Designing a minibinder against DCXR

The binder covers a largely hydrophobic surface of DCXR from Bugula neritina: an exposed β-strand with helices on either side. The binder, 83 residues long, lays a strand of its own alongside the target's and rests a helix on each flank.

Target sequence: MGVAYGMSKAALDQFTRSLALDLAPKQVRVNSVNPGFTKTSIFEGIMPKEDVPGFLDSVATIYPLRKVGQPEEVAKAIAFLASSESSFSTGVLLECDGGVHMNTKVVP

Starting binder: SLARYVLDRADELGLDLSAGGQILVVNLPAAYRDSPKKRQRVIDQATEFLASFANAGIVVVRENPDDPDDPDIEFAPARRRRR

The two are predicted to dock like this:
């Protein structure tokens, strides 16, 4: 049950839209990236190294793309929104989460 | 690359790309290069709200009018001030 997480995400999503609208007359764009579970080296400090692949595989089963994210994938999403390639986008909520936000068993 | 720069800087600044936290990307037009007060107001507005949501991060981008593919990027992690 992730009610507190879901309420926090909704508040941040709405904040993104509200700030984007507020600042658009000043030509300031405001967007957000919502990463899902992302593989980092931190897991090597939390559990035995040989257990990490199995743990990540089990987390991956709830993701429509059947994988957890890589830090490079999140960084690429941020870079796109930071670049001129997204110059006509403001108020965008960019899910970078392998589709997990659409899986009703995980997202409130 | 810009993505590599973002990745390297996130590690240095403690932005946790793995936590599922929201990352706000704020793009300031080139006119803000010479207006640190306007820049700081935008950053303050964004960080004050985000301080309630400890895992949110902010990426501030200053557009480069001479090279739109090479913006200046800085991170402003949400932090609470002590009272």
């Amino acid at each position: 049950m992730g009610v507190a997480y879901g309420m926090s995400k909704a508040a941040l999503d709405q904040f993104t839209r509200s700030l984007a609208l507020d600042l658009a007359p000043k030509q300031v764009r405001v967007n957000s990236v919502n990463p899902g579970f992302t593989k980092t080296s931190i897991f090597e400090g939390i559990m035995p190294k040989e257990d990490v692949p199995g743990f990540l595989d089990s987390v991956a089963t709830i993701y429509p793309l059947r994988k957890v994210g890589q830090p490079e994938e999140v960084a690429k999403a941020i870079a796109f929104l930071a670049s001129s390639e997204s110059s006509f986008s403001t108020g965008v909520l960019l899910e970078c989460d392998g589709g997990v936000h659409m899986n009703t068993k995980v997202v409130p | 690359s810009l993505a590599r720069y973002v990745l390297d800087r996130a590690d240095e600044l403690g932005l946790d790309l793995s936590a599922g936290g929201q990352i706000l990307v704020v793009n300031l037009p080139a006119a803000y290069r010479d207006s640190p007060k306007k820049r700081q107001r935008v950053i303050d507005q964004a960080t004050e709200f985000l301080a309630s949501f400890a895992n949110a991060g902010i990426v501030v981008v200053r557009e480069n009018p001479d090279d739109p593919d090479d913006p200046d990027i800085e991170f402003a992690p949400a932090r609470r001030r002590r009272r």

Every structure and outcome here is computed, and none comes from a binding experiment. Each round makes two swaps in the template, the best design so far. Residues belong to the binder unless marked as the target's.

1. Are Leu2 to Ile and Phe49 to Asp likely to hurt the interaction? Prediction: no, it probably stays the same. In the first helix, Ile2 keeps target Ala79 and adds Ser83. In the second, Asp49 keeps target Phe15 but gives up Ala11 and Leu12, suggesting that this ring is dispensable here.

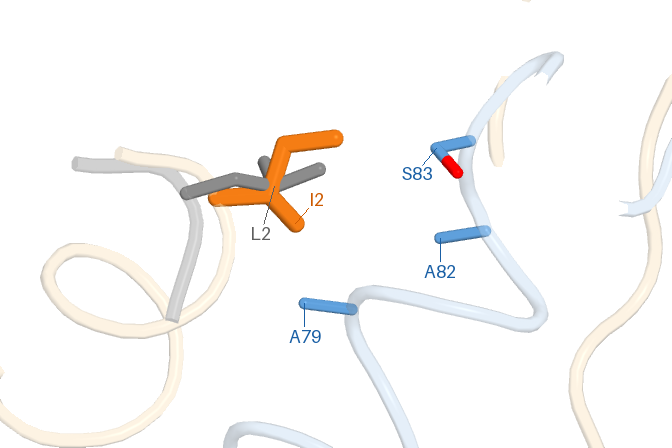
Leu2 to Ile near target Ala79 and Ser83, with the old side chain gray, the new one orange and target residues blue. These views use one predicted model apiece and draw its polar contacts as dashes; a bond that most other predictions lack is treated as absent in the text.

2. Do Leu28 to Ala and Tyr32 to Phe strengthen or weaken binding? Prediction: they weaken it greatly. At the strand's end, Leu28 rests against target Val28, which alanine hardly reaches. Phe32 keeps tyrosine's contact with that valine, so the shortened leucine is the likelier cause.

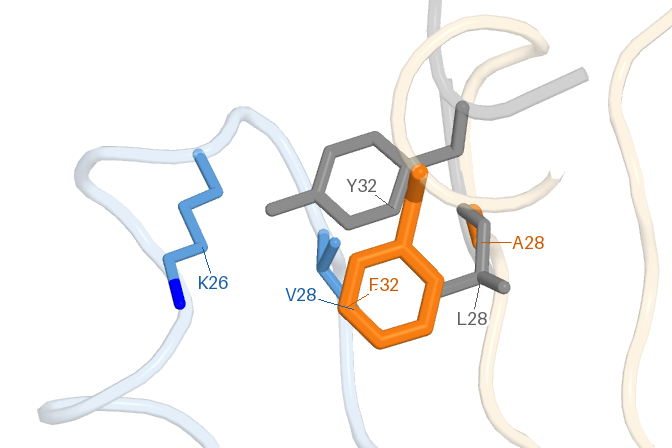
Leu28 to Ala and Tyr32 to Phe near target Lys26 and Val28.

3. Would you judge the loop swaps Phe53 to Ile and Asp69 to Glu damaging? Prediction: they aren't; binding is stable. Ile53 retains target Leu12 while losing Ser8 and Ala11. Glu69 no longer sits near the like charge of target Glu85, with no net benefit.

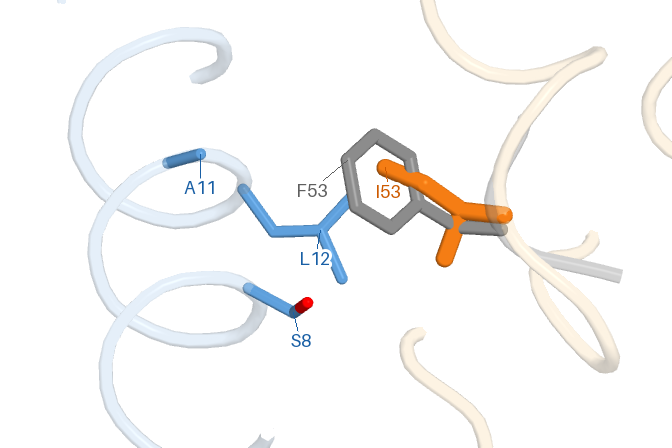
Phe53 to Ile near target Ser8, Ala11 and Leu12.

4. Is the interaction likely to suffer from Asn27 to Asp and Val42 to Met? Prediction: yes, it likely does. On the strand, Asp27 gains a salt bridge to target Arg29 but loses hydrogen bonds to the backbone of target Leu81 and Ala82. Backbone carbonyls may make poor neighbours for a negative charge. Met42, like valine, touches target Leu23.

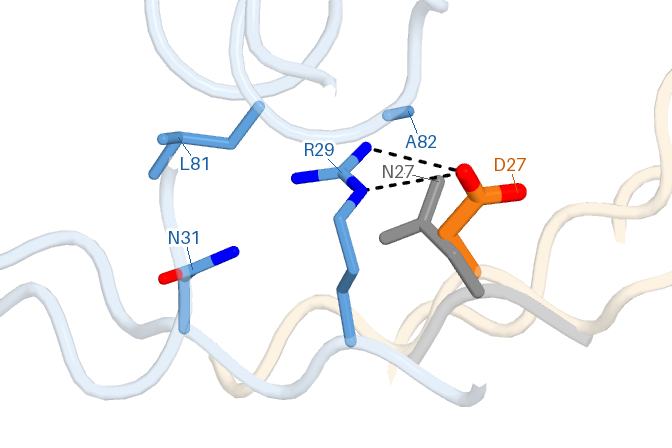
Asn27 to Asp near target Arg29, Leu81 and Ala82.

5. Which way do Val26 to Ala and Pro29 to Asp move binding? Prediction: they weaken it. Strand position 26 only grazes the target with either side chain. Just beyond the strand, Asp29 abandons proline's contacts with target Gln27 and Val28, and Tyr32 also leaves that valine, so this corner seems to loosen.

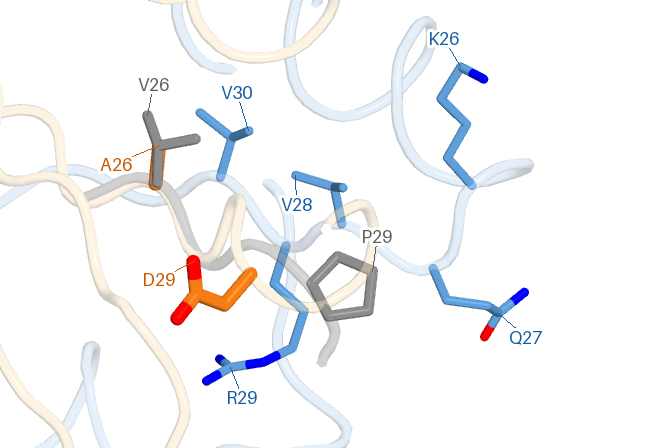
Val26 to Ala and Pro29 to Asp near target Gln27, Val28 and Val30.

6. Do Leu17 to Val and Asp69 to Gln damage binding? Prediction: they don't; it holds steady. In the loop before the strand, Val17 loses leucine's contact with target Val74 and its backbone hydrogen bond to target Thr38. Gln69 removes the like charge beside target Glu85. Either both effects are small or they cancel.

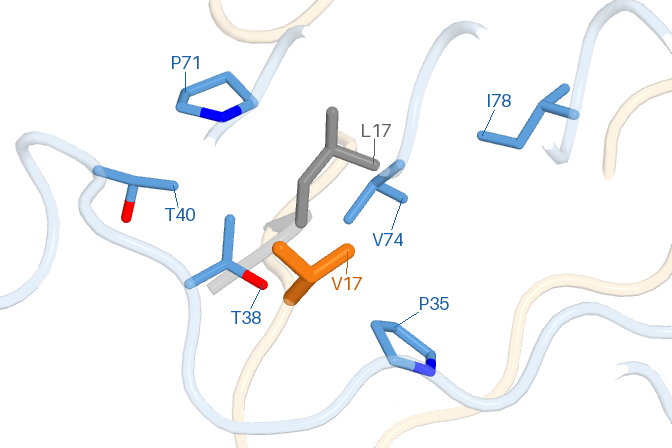
Leu17 to Val near target Thr38, Thr40 and Val74.

7. Are Asn27 to Ile and Ala46 to Pro likely to hurt? Prediction: no, they should help, and this becomes the template. Ile27 keeps the backbone pairing with target Arg29 but forfeits asparagine's hydrogen bonds. In the second helix, Pro46 settles against target Phe15 and Leu19, which alanine only skims. Added hydrophobic contact is a plausible reason, though either swap could contribute.

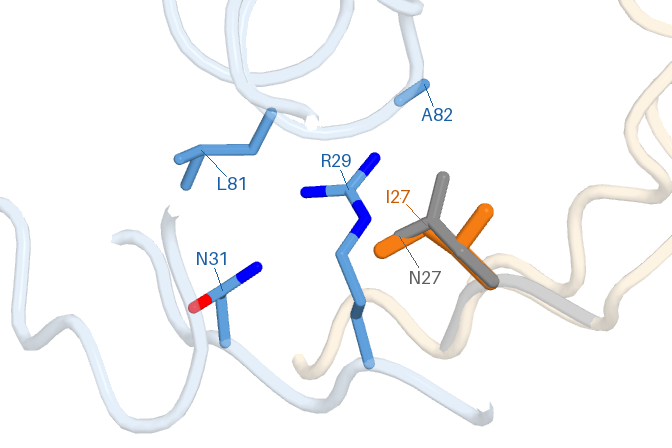
Asn27 to Ile near target Arg29, Leu81 and Ala82.

8. Is binding stronger or weaker with Gln22 to Pro and Ile27 to Asn? Prediction: neither; it stays about the same. Just before the strand, Pro22 keeps target Leu12 but loses Lys9 and the hydrogen bond to Asn34. Asn27 recovers its bonds to target Leu81 and Ala82. Since this variant retains Pro46, that proline may explain more of the preceding gain than Ile27 does.

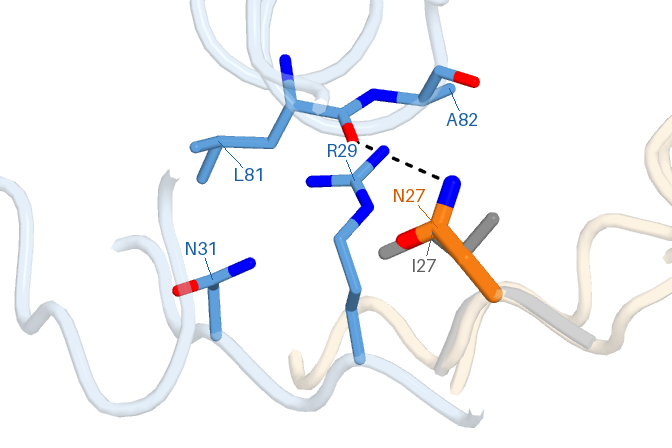
Ile27 to Asn near target Arg29, Leu81 and Ala82.

9. Would you expect damage from Pro46 to Ala and Val61 to Pro? Prediction: yes; binding suffers badly. Ala46 falls away from target Phe15 and Leu19. Pro61 still touches target Ala82, but proline lacks a backbone hydrogen-bond donor and may disrupt the binder's second strand. Both could share the blame.

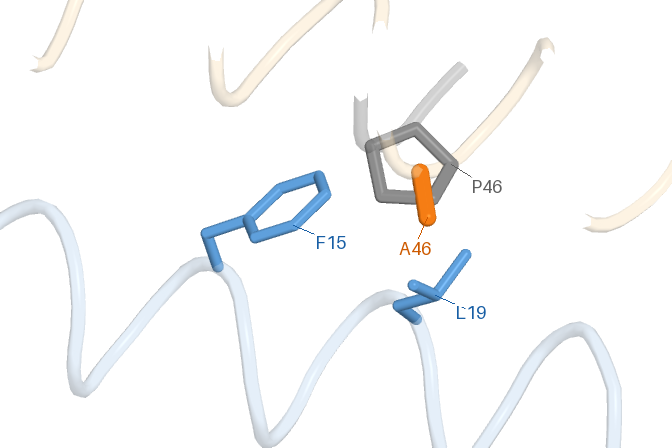
Pro46 to Ala near target Phe15 and Leu19.

10. Might Ser18 to Thr and Leu24 to Trp hurt the interaction? Prediction: yes, severely. Loop residue Thr18 gains target Thr38 and Thr40. In mid-strand, Trp24 trades target Val30 for Leu12 and hydrogen-bonds to Thr16. Meanwhile Pro46 loses target Phe15 and Phe49 loses target Leu12, suggesting that the bulky ring crowds the second helix.

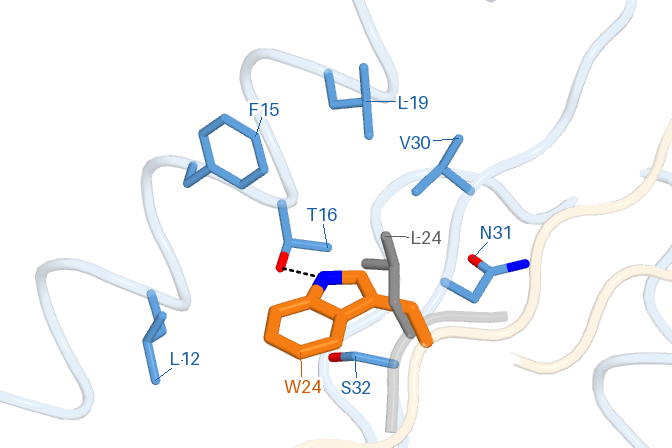
Leu24 to Trp near target Leu12, Thr16 and Val30.

11. Do Leu28 to Ala and Phe49 to Trp strengthen or weaken binding? Prediction: they weaken it sharply. Again alanine hardly reaches target Val28. Trp49 keeps target Phe15 but not Leu12, and Gln22 loses its hydrogen bond to target Asn34. The shared swap with round 2 points toward Leu28 without isolating it.

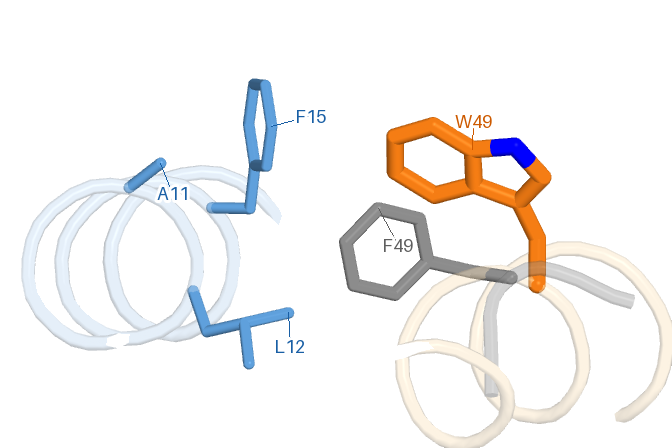
Phe49 to Trp near target Ala11, Leu12 and Phe15.

12. How do you assess Ala3 to Ser with Leu28 to Asn? Prediction: binding suffers heavily. Ser3 loses target Lys76, while Asn28 still meets target Val28, now with a polar group. The binder shifts, and Val6 moves from target Ala75 and Ile78 to Phe15 and Leu19. Making these positions polar may unsettle the original placement.

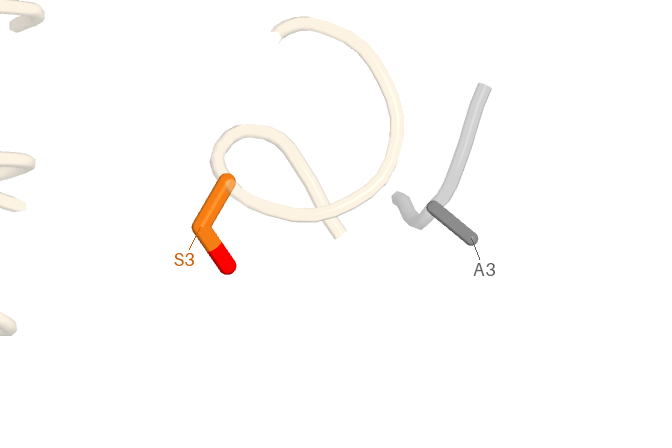
Ala3 to Ser, with the old binder laid onto the new pose and no target residue near enough to draw.

13. Are Ser18 to Leu and Val26 to Ile likely to hurt? Prediction: no, they should help, and this becomes the template. Serine only brushes the target, whereas Leu18 reaches target Pro71 and Val74. Ile26 makes fuller contact with target Val30. This extra hydrophobic coverage apparently outweighs the loss of Leu17's backbone hydrogen bond to target Thr38.

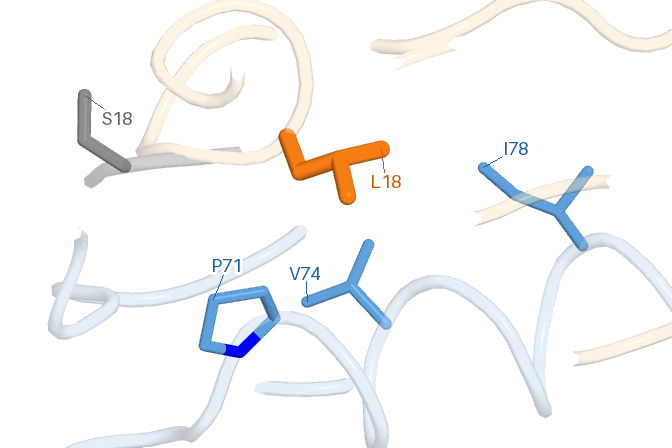
Ser18 to Leu near target Pro71, Val74 and Ile78, with the old binder laid onto the new pose.

14. Which way does binding go with Gly21 to Tyr and Ile27 to Asn? Prediction: it weakens. Tyr21, like glycine, only skirts target Val33 and Pro35, and Asn27 regains its bonds to target Leu81 and Ala82. These contacts don't explain the decline; the loop may need glycine's flexibility.

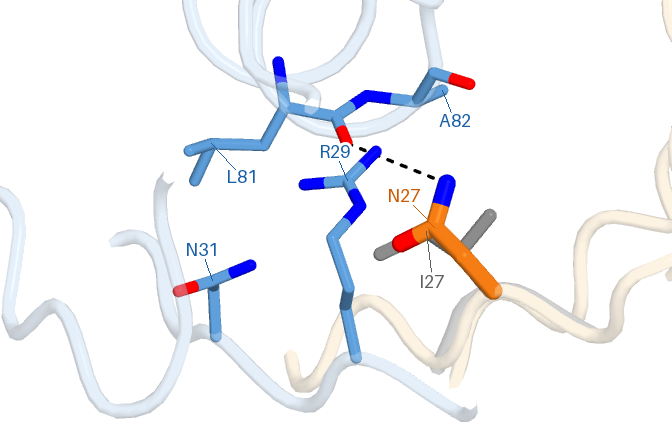
Ile27 to Asn beside target Arg29, Asn31, Leu81 and Ala82.

15. Would you judge Leu17 to Gly and Gln22 to Glu damaging? Prediction: they are; binding falls steeply. In this template Gln22 hydrogen-bonds to target Asp13 and Asn34. Glu22 loses those bonds and brings a like charge toward that aspartate. Proline was tolerated here, so repulsion is more suspect than lost bonding. Leu17 has no lasting target contact by now, but glycine could slacken its loop.

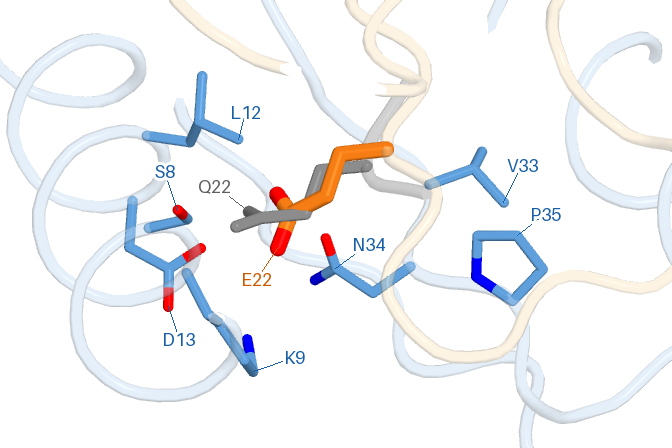
Gln22 to Glu near target Leu12, Asp13 and Asn34.

16. Is the interaction likely to suffer from Val42 to Phe and Phe49 to Trp? Prediction: yes, it likely does. Phe42 loses target Val28, Trp49 loses target Leu12 and Phe15, and Pro46 slips off target Leu19. The larger rings seem to fit the second helix's contact face poorly.

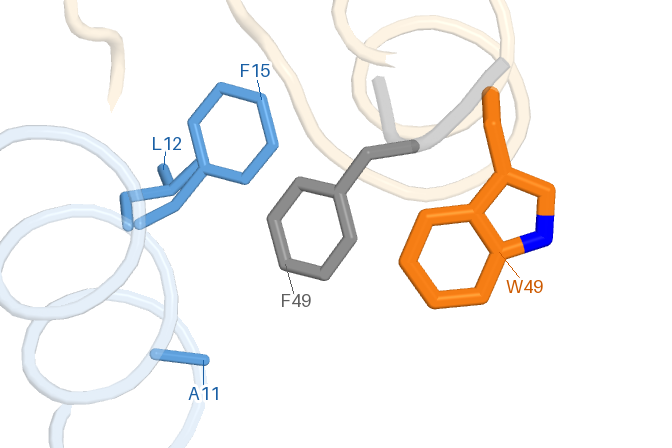
Phe49 to Trp beside target Ala11, Leu12 and Phe15.

17. Do Leu18 to Ser and Ile27 to Asn strengthen or weaken binding? Prediction: they weaken it. Ser18 releases target Pro71 and Val74. Leu17 takes over those contacts and Asn27 restores its hydrogen bonds, evidently without making up the difference. Ile26 remains, so it seems insufficient by itself to hold the gain.

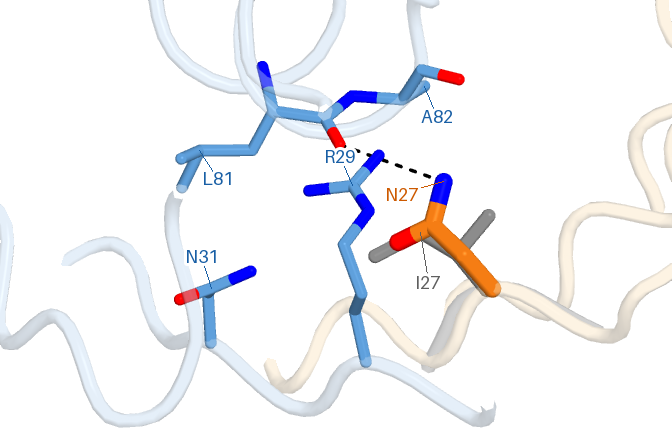
Ile27 to Asn near target Arg29, Leu81 and Ala82.

The best design is the template from round 13, carrying Ser18 to Leu, Val26 to Ile, Asn27 to Ile and Ala46 to Pro. It is predicted to bind better than the start, with a confidently modelled interface.

Final binder: SLARYVLDRADELGLDLLAGGQILVIILPAAYRDSPKKRQRVIDQPTEFLASFANAGIVVVRENPDDPDDPDIEFAPARRRRR

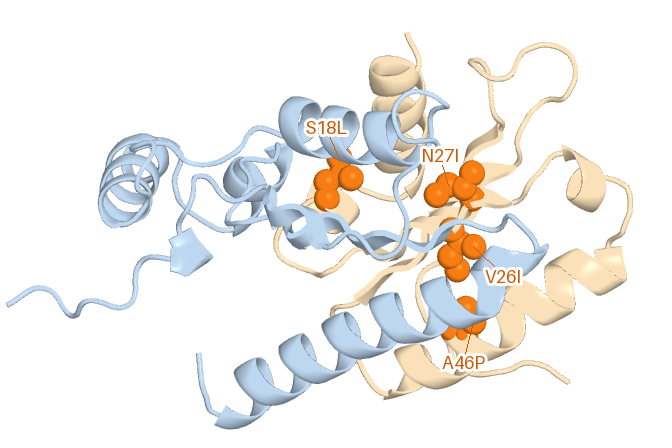
The final complex, with the target pale blue, the binder pale orange and the changed side chains as orange spheres.

What does this target want? The predictions favor a strand whose backbone at Ile23, Val25 and Ile27 pairs with target Val33, Asn31 and Arg29. Around it they favor medium-sized hydrophobic side chains: Leu24 and Ile26 at target Val30, Leu28 and Pro29 at target Val28, Leu18 at target Pro71 and Val74, and Pro46 at target Phe15 and Leu19. The first helix stays nonpolar along target Ala75 to Ala79, and position 22 stays neutral beside target Asp13. Positions 2, 53 and 69 appear more forgiving.

Because swaps come in pairs, the warnings are inferences too. The predictions disfavor a small or polar residue at 28, negative charge at 22, 27 or 29, proline at 61, and bulkier rings at 21, 24, 42 or 49.